Client: The target is the DUF2059 domain-containing protein from Marinicella litoralis.

Target sequence: MRMNWFVLLLVFMLGDVADAENIEQKRVLAEKLVALMDTESMMDGIYNQVNQLTDSFSNDAGFSEAQLAIKEKYMQKISDLMKTEMGWQKFKEPTIAIYTKHFTQSELQGMVDFYQSDVGQSMVKKLPDAMAESFQQIQPIMMDVMPKIQKLSREMADEMFDNKN

Starting minibinder: SELISELLDELETLVDKVEKEIKKSNSKKAKQKKKVVKRIKKVVSAMKVINDSDDSSMFSQKTMTALIIQLRLILHIILVDVKDDND

Consultant: Every structure here is computed, and every binding outcome is inferred from those structures rather than measured.

Client: What does L73M/D81H do to the starting binder?

Consultant: Predicted affinity decreases sharply. In the starting design, L73 on binder helix 3 rests against target Y74, M75 and I78, while D81 hydrogen-bonds to target Q67. The mutant cannot be placed reliably on the target, so there are no new contacts to show which replacement is responsible. The starting design remains the template.

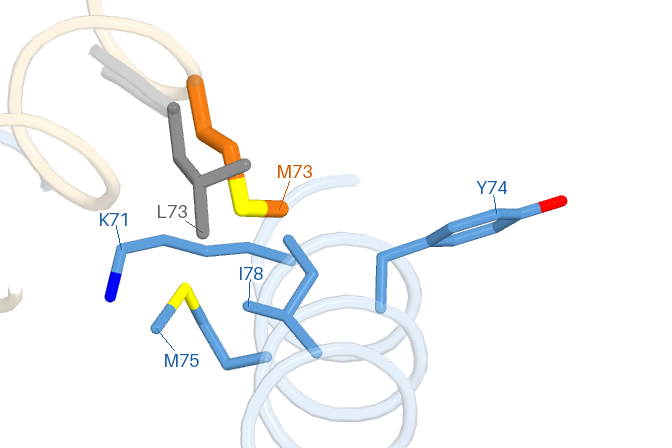
L73M beside target K71, Y74, M75 and I78, with the old side chain gray, the new one orange and target residues blue. Dashes in these pictures mark polar contacts in a single prediction; the discussion ignores those that don't recur across predictions.

Client: What about K33Q/A66V?

Consultant: This pair is predicted to strengthen binding and becomes the template. On helix 2, Q33 keeps lysine's hydrogen bond to the backbone of target A61 and also leans against that residue. On helix 3, V66 adds target I46 to alanine's contacts with Y47 and V50. Valine plausibly fills this hydrophobic patch better, though either replacement could supply the gain.

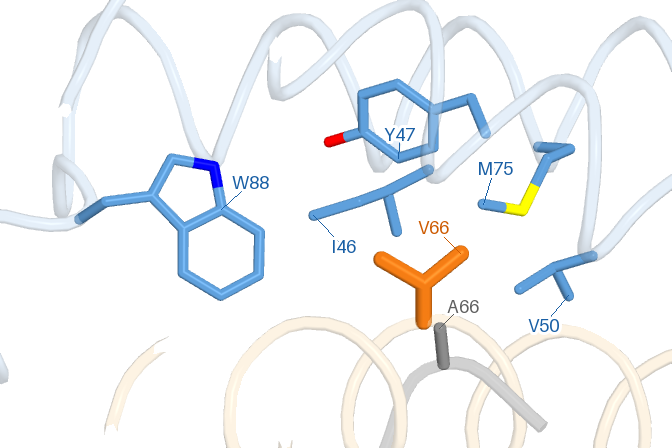
A66V among target I46, Y47, V50, M75 and W88.

Client: How does T13E/D81E fare?

Consultant: Predicted affinity is essentially unchanged, and the template stays. Position 13, on helix 1, makes no lasting target contact with either side chain. E81 preserves the hydrogen bond to target Q67, suggesting that a longer carboxylate can do the same job.

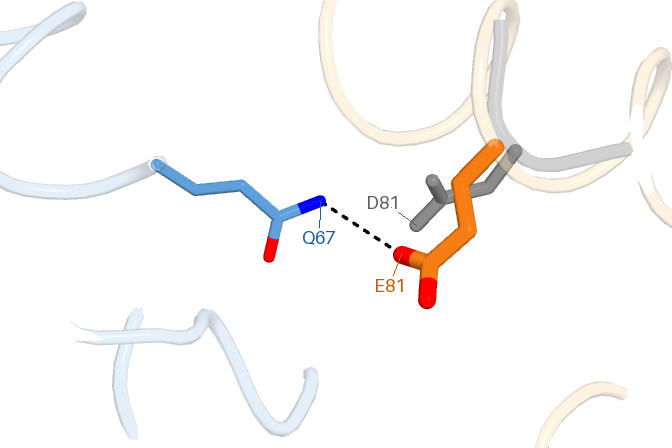
D81E next to target Q67.

Client: And Q33K/V66I/Q70P?

Consultant: Predicted binding is weaker, so none is kept. Binder Q70, on helix 3, hydrogen-bonds to target N51 and K71. Proline touches target T54 and M75 but cannot form those bonds, and it may distort the helix. I66 also loses target I46, and K33 retains only its backbone bond to target A61, so proline cannot be singled out.

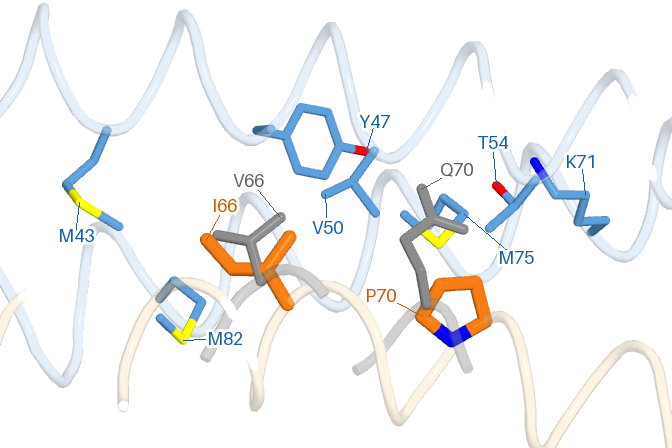
Q70P and V66I with target Y47, V50, T54, K71 and M75.

Client: What happens with Q33M/Q70M?

Consultant: It is computed to be strongly unfavorable and is discarded. M70 lies against target V50, T54, K71 and M75 without glutamine's hydrogen bonds. M33 loses its bond too and only grazes target A61. Hydrophobic contact apparently fails to make up for polar bonding at one or both sites.

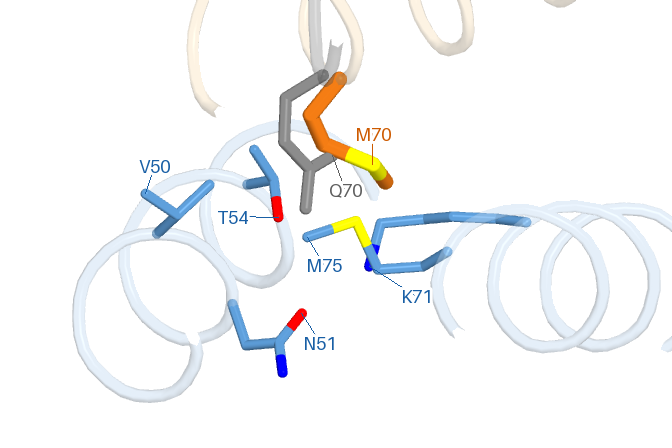
Q70M among target V50, N51, T54, K71 and M75.

Client: How about K29R/D81E?

Consultant: Predicted binding stays about the same, and the template is retained. K29, on binder helix 2, hardly reaches target A61 and G62, whereas arginine hydrogen-bonds to both backbones, where a target helix gives way to a loop. Binder Q33 loses its hold on A61, so one interaction may simply substitute for another. E81 again bonds to target Q67.

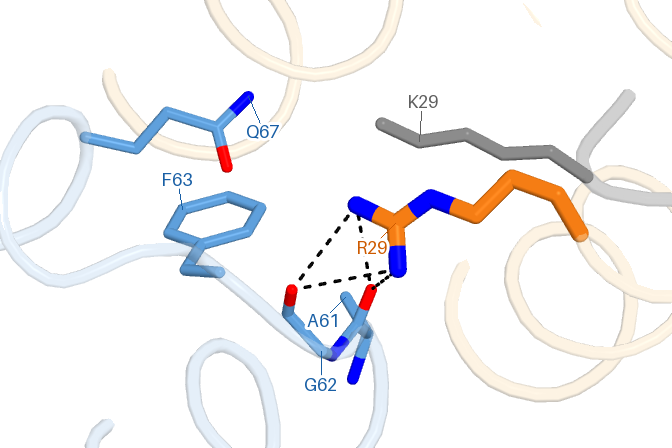
K29R near target A61, G62, F63 and Q67.

Client: What does Q32R/F59L give?

Consultant: It is computed to be roughly neutral and is not adopted. On helix 2, R32 turns a glancing contact with target D60 into hydrogen bonds to the N59 and D60 backbones, but binder Q33 loses its own bond. On helix 3, the smaller L59 keeps target M42, I46 and M131 while giving up P128. Gains and losses may cancel.

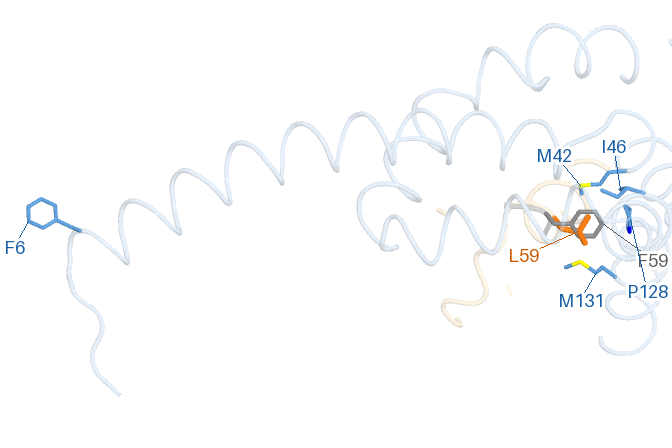
F59L with target M42, I46, P128 and M131.

Client: And M58F/K62Y, both on helix 3?

Consultant: Predicted affinity holds about level, so the template stands. F58 keeps target F91 and adds M43. Y62 exchanges lysine's salt bridge to target D38 and contact with W88 for packing against M43, I46 and M82. Binder V66 and I69 lose some hydrophobic contacts, which may offset what the rings add.

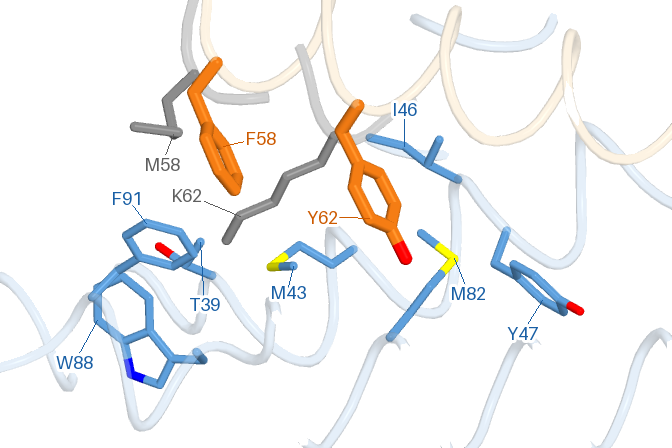
K62Y and M58F among target M43, I46, M82, W88 and F91.

Client: What is the effect of V36L/T63V?

Consultant: This mutant is expected to be a much weaker binder and is dropped. In the template, V36 on helix 2 nestles against target F57, D60 and A61, while T63 on helix 3 skims target I46 and V50. Leucine might crowd its site, but the mutant has no dependable bound model to support that explanation.

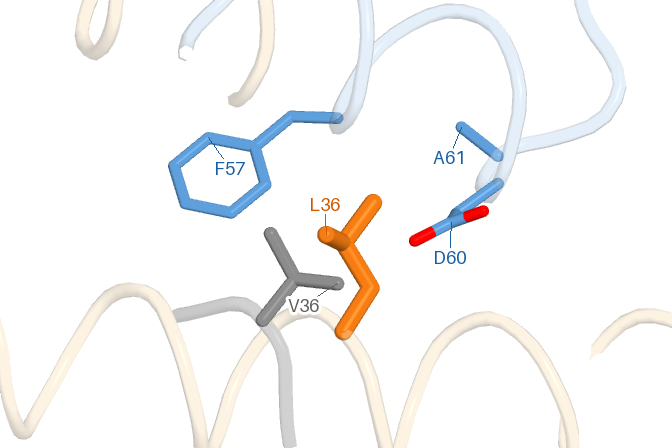
V36L beside target F57, D60 and A61.

Client: What comes of I77P/D81Q?

Consultant: The pair is predicted to weaken binding, and neither replacement is kept. I77, on binder helix 3, lies against target F63, Q67 and K71. Proline keeps only F63 and, lacking a backbone NH, may unsettle the helix. Q81 has no stable target contact, so the bond to target Q67 that both aspartate and glutamate make is gone. Either loss could account for the decline.

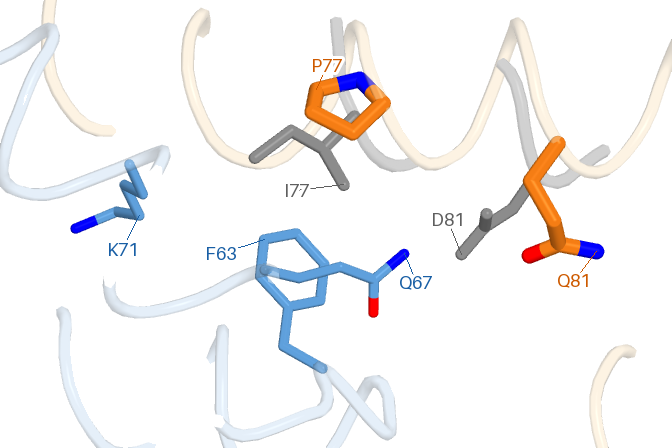
I77P and D81Q with target F63, Q67 and K71.

Client: How does K62W/L73V compare?

Consultant: Predicted affinity increases, and both replacements join K33Q/A66V in the template. W62 gives up lysine's salt bridge but spreads across target M43, I46, Y47, M82 and M86, and hydrogen-bonds to the M86 backbone. A broad indole with an NH donor seems suited to this methionine-rich pocket, where tyrosine reaches neither Y47 nor M86. The smaller V73 touches target Y74 and M75, whereas leucine touches K71, M75 and I78. The two contributions cannot be separated.

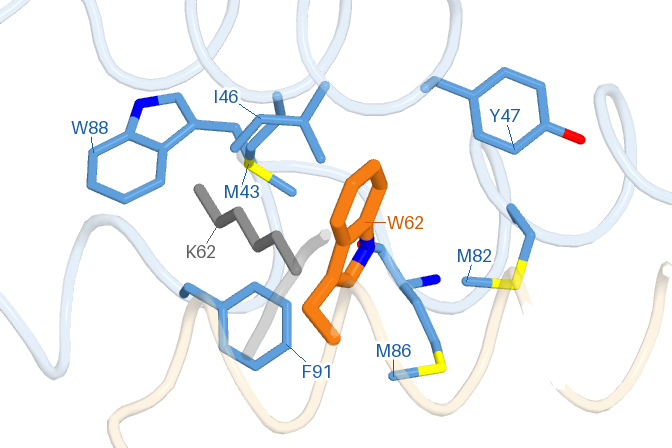
K62W among target M43, I46, Y47, M82 and M86.

Client: What about R39S/M58A/V73T?

Consultant: Predicted binding is far weaker, so the template is unchanged. R39, on binder helix 2, forms a salt bridge with target D60 and rests on F57. Binder M58 touches target F91, and V73 meets target Y74 and M75. Serine removes the charge, alanine shortens the reach, and threonine brings a hydroxyl to a hydrophobic site. Each could hurt, but the mutant's placement is too uncertain to tell which does.

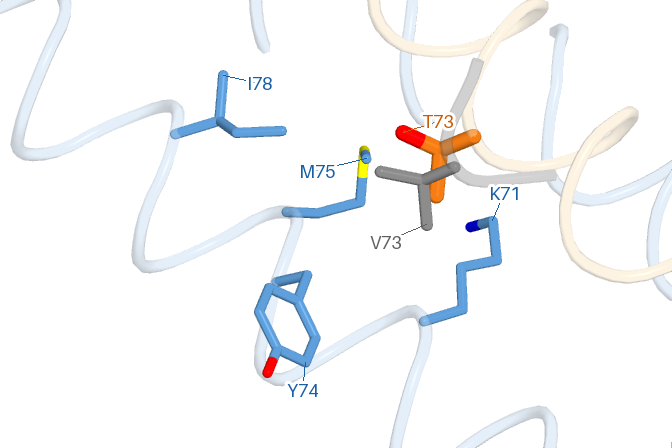
V73T beside target K71, Y74, M75 and I78.

Client: How does Q32N/V43M/T63W fare?

Consultant: It is computed to be unfavorable and is set aside. In this template, Q32 hydrogen-bonds to the backbone of target D60, which the shorter asparagine scarcely reaches. The other two replacements add contacts. On helix 2, binder V43 only brushes target F57, while methionine settles against L53 and F57. W63 extends threonine's contact with target I46 to V50, L53 and F135. However, binder M58 loses target F91, and binder F59 loses target T39 and M43, so the added bulk may displace its neighbors.

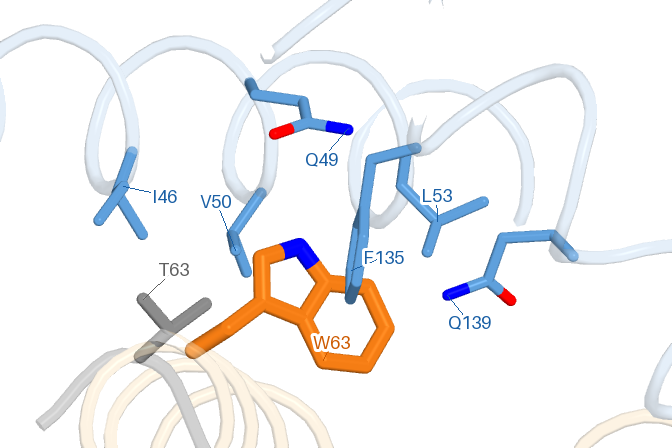
T63W among target I46, V50, L53 and F135.

Client: And Q33E/I77R?

Consultant: Predicted affinity decreases steeply, and the template stays. R77 still touches target F63 and Q67 but loses K71, whose positive charge may repel it. E33, like the glutamine it replaces, only grazes target A61, yet neighboring binder Q32 loses its hold on target D60 and A61. A new carboxylate near D60 could be the cause, though neither charge is tested alone.

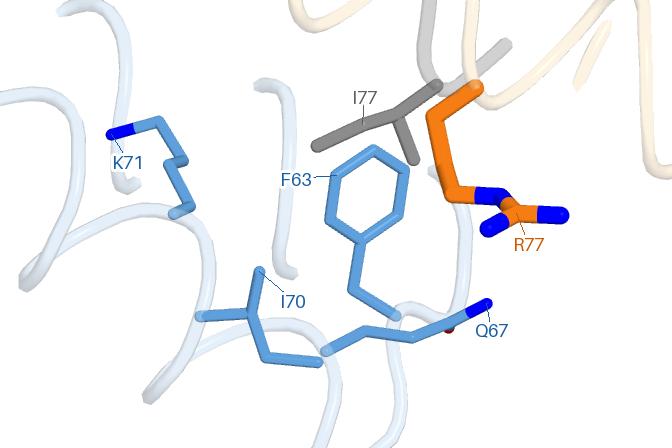
I77R near target F63, Q67, I70 and K71.

Client: What does V36L/F59W/L71F do?

Consultant: This combination is predicted to weaken binding greatly and is not carried forward. L36 keeps target F57, D60 and A61, and W59 keeps target T39 and M43. On helix 3, F71 adds target T54 to leucine's contact with F57. These contacts do not explain so large a drop. Binder Q32 and V73 do lose some packing, which hints at crowding. Both mutants containing V36L fare very poorly, but each carries other replacements.

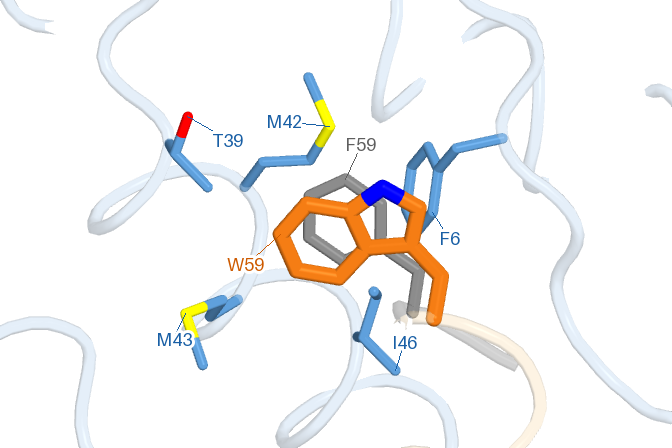
F59W with target T39, M42, M43 and I46.

Client: What happens with Q32R/V43Y/F59L?

Consultant: Predicted binding is stronger, and all three enter the template. Where valine hardly reaches target F57, binder Y43 lies against target L53, F57, Q139 and M143 and hydrogen-bonds to Q139. Its ring suits the hydrophobic side chains, and its hydroxyl offers a polar partner. R32 keeps glutamine's contacts and adds a bond to the backbone of target N59, while L59 trades target T39 and M43 for I46. Since Q32R/F59L is about neutral on an earlier template, tyrosine is the likeliest source of the gain, though the changed background leaves some doubt.

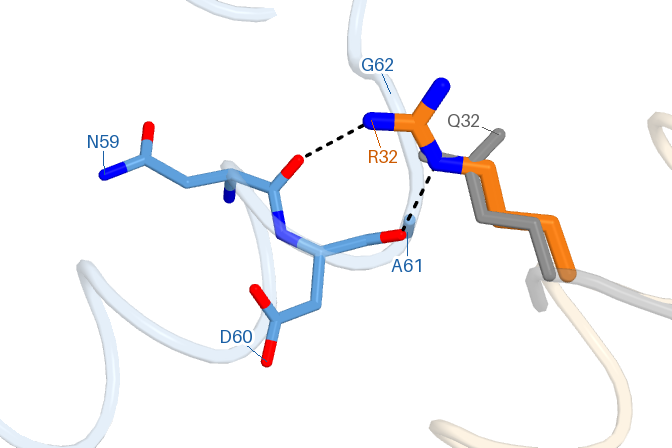
Q32R near target N59, D60, A61 and G62.

Client: Which design is best overall?

Consultant: It is this last template, which carries Q32R/K33Q/V43Y/F59L/K62W/A66V/L73V. It is expected to be a much stronger binder than the starting design, and its interface is modelled with confidence.

Final sequence: SELISELLDELETLVDKVEKEIKKSNSKKAKRQKKVVKRIKKYVSAMKVINDSDDSSMLSQWTMTVLIIQLRVILHIILVDVKDDND

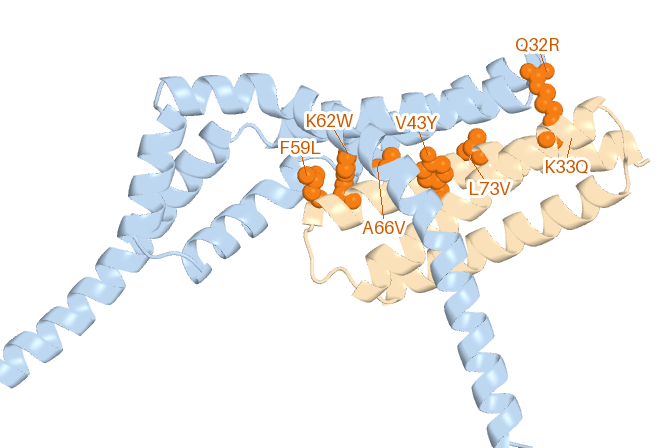
The final complex, with the target pale blue, the binder pale orange and side chains that differ from the start as orange spheres.

Client: So what does this target want from a binder?

Consultant: The predictions favor a largely hydrophobic face on helices 2 and 3, with a few well-placed polar groups. On helix 3, that means tryptophan at 62 for the pocket around target M43, M82 and M86, compact valines at 66 and 73, and isoleucines at 74, 77 and 78 around target F63. Glutamine at 70 supplies hydrogen bonds, to target Y47, N51 and T54 in the final model, and a carboxylate at 81 holds target Q67.

On helix 2, they favor valine at 36, isoleucine at 40 and tyrosine at 43 around target F57, with A46, V49 and I50 covering target M142 and M146. Arginine at 39 pairs with target D60, and a long hydrogen-bond donor at 32 reaches the nearby backbone.

They disfavor mutants that put proline in helix 3, remove hydrogen bonding at 70 or 81, place a positive charge at 77, or add bulk at 36, 63 or 71. Those warnings all come from combined replacements, so each is tentative. More contact at one position does not ensure higher predicted affinity, particularly when neighboring residues lose theirs.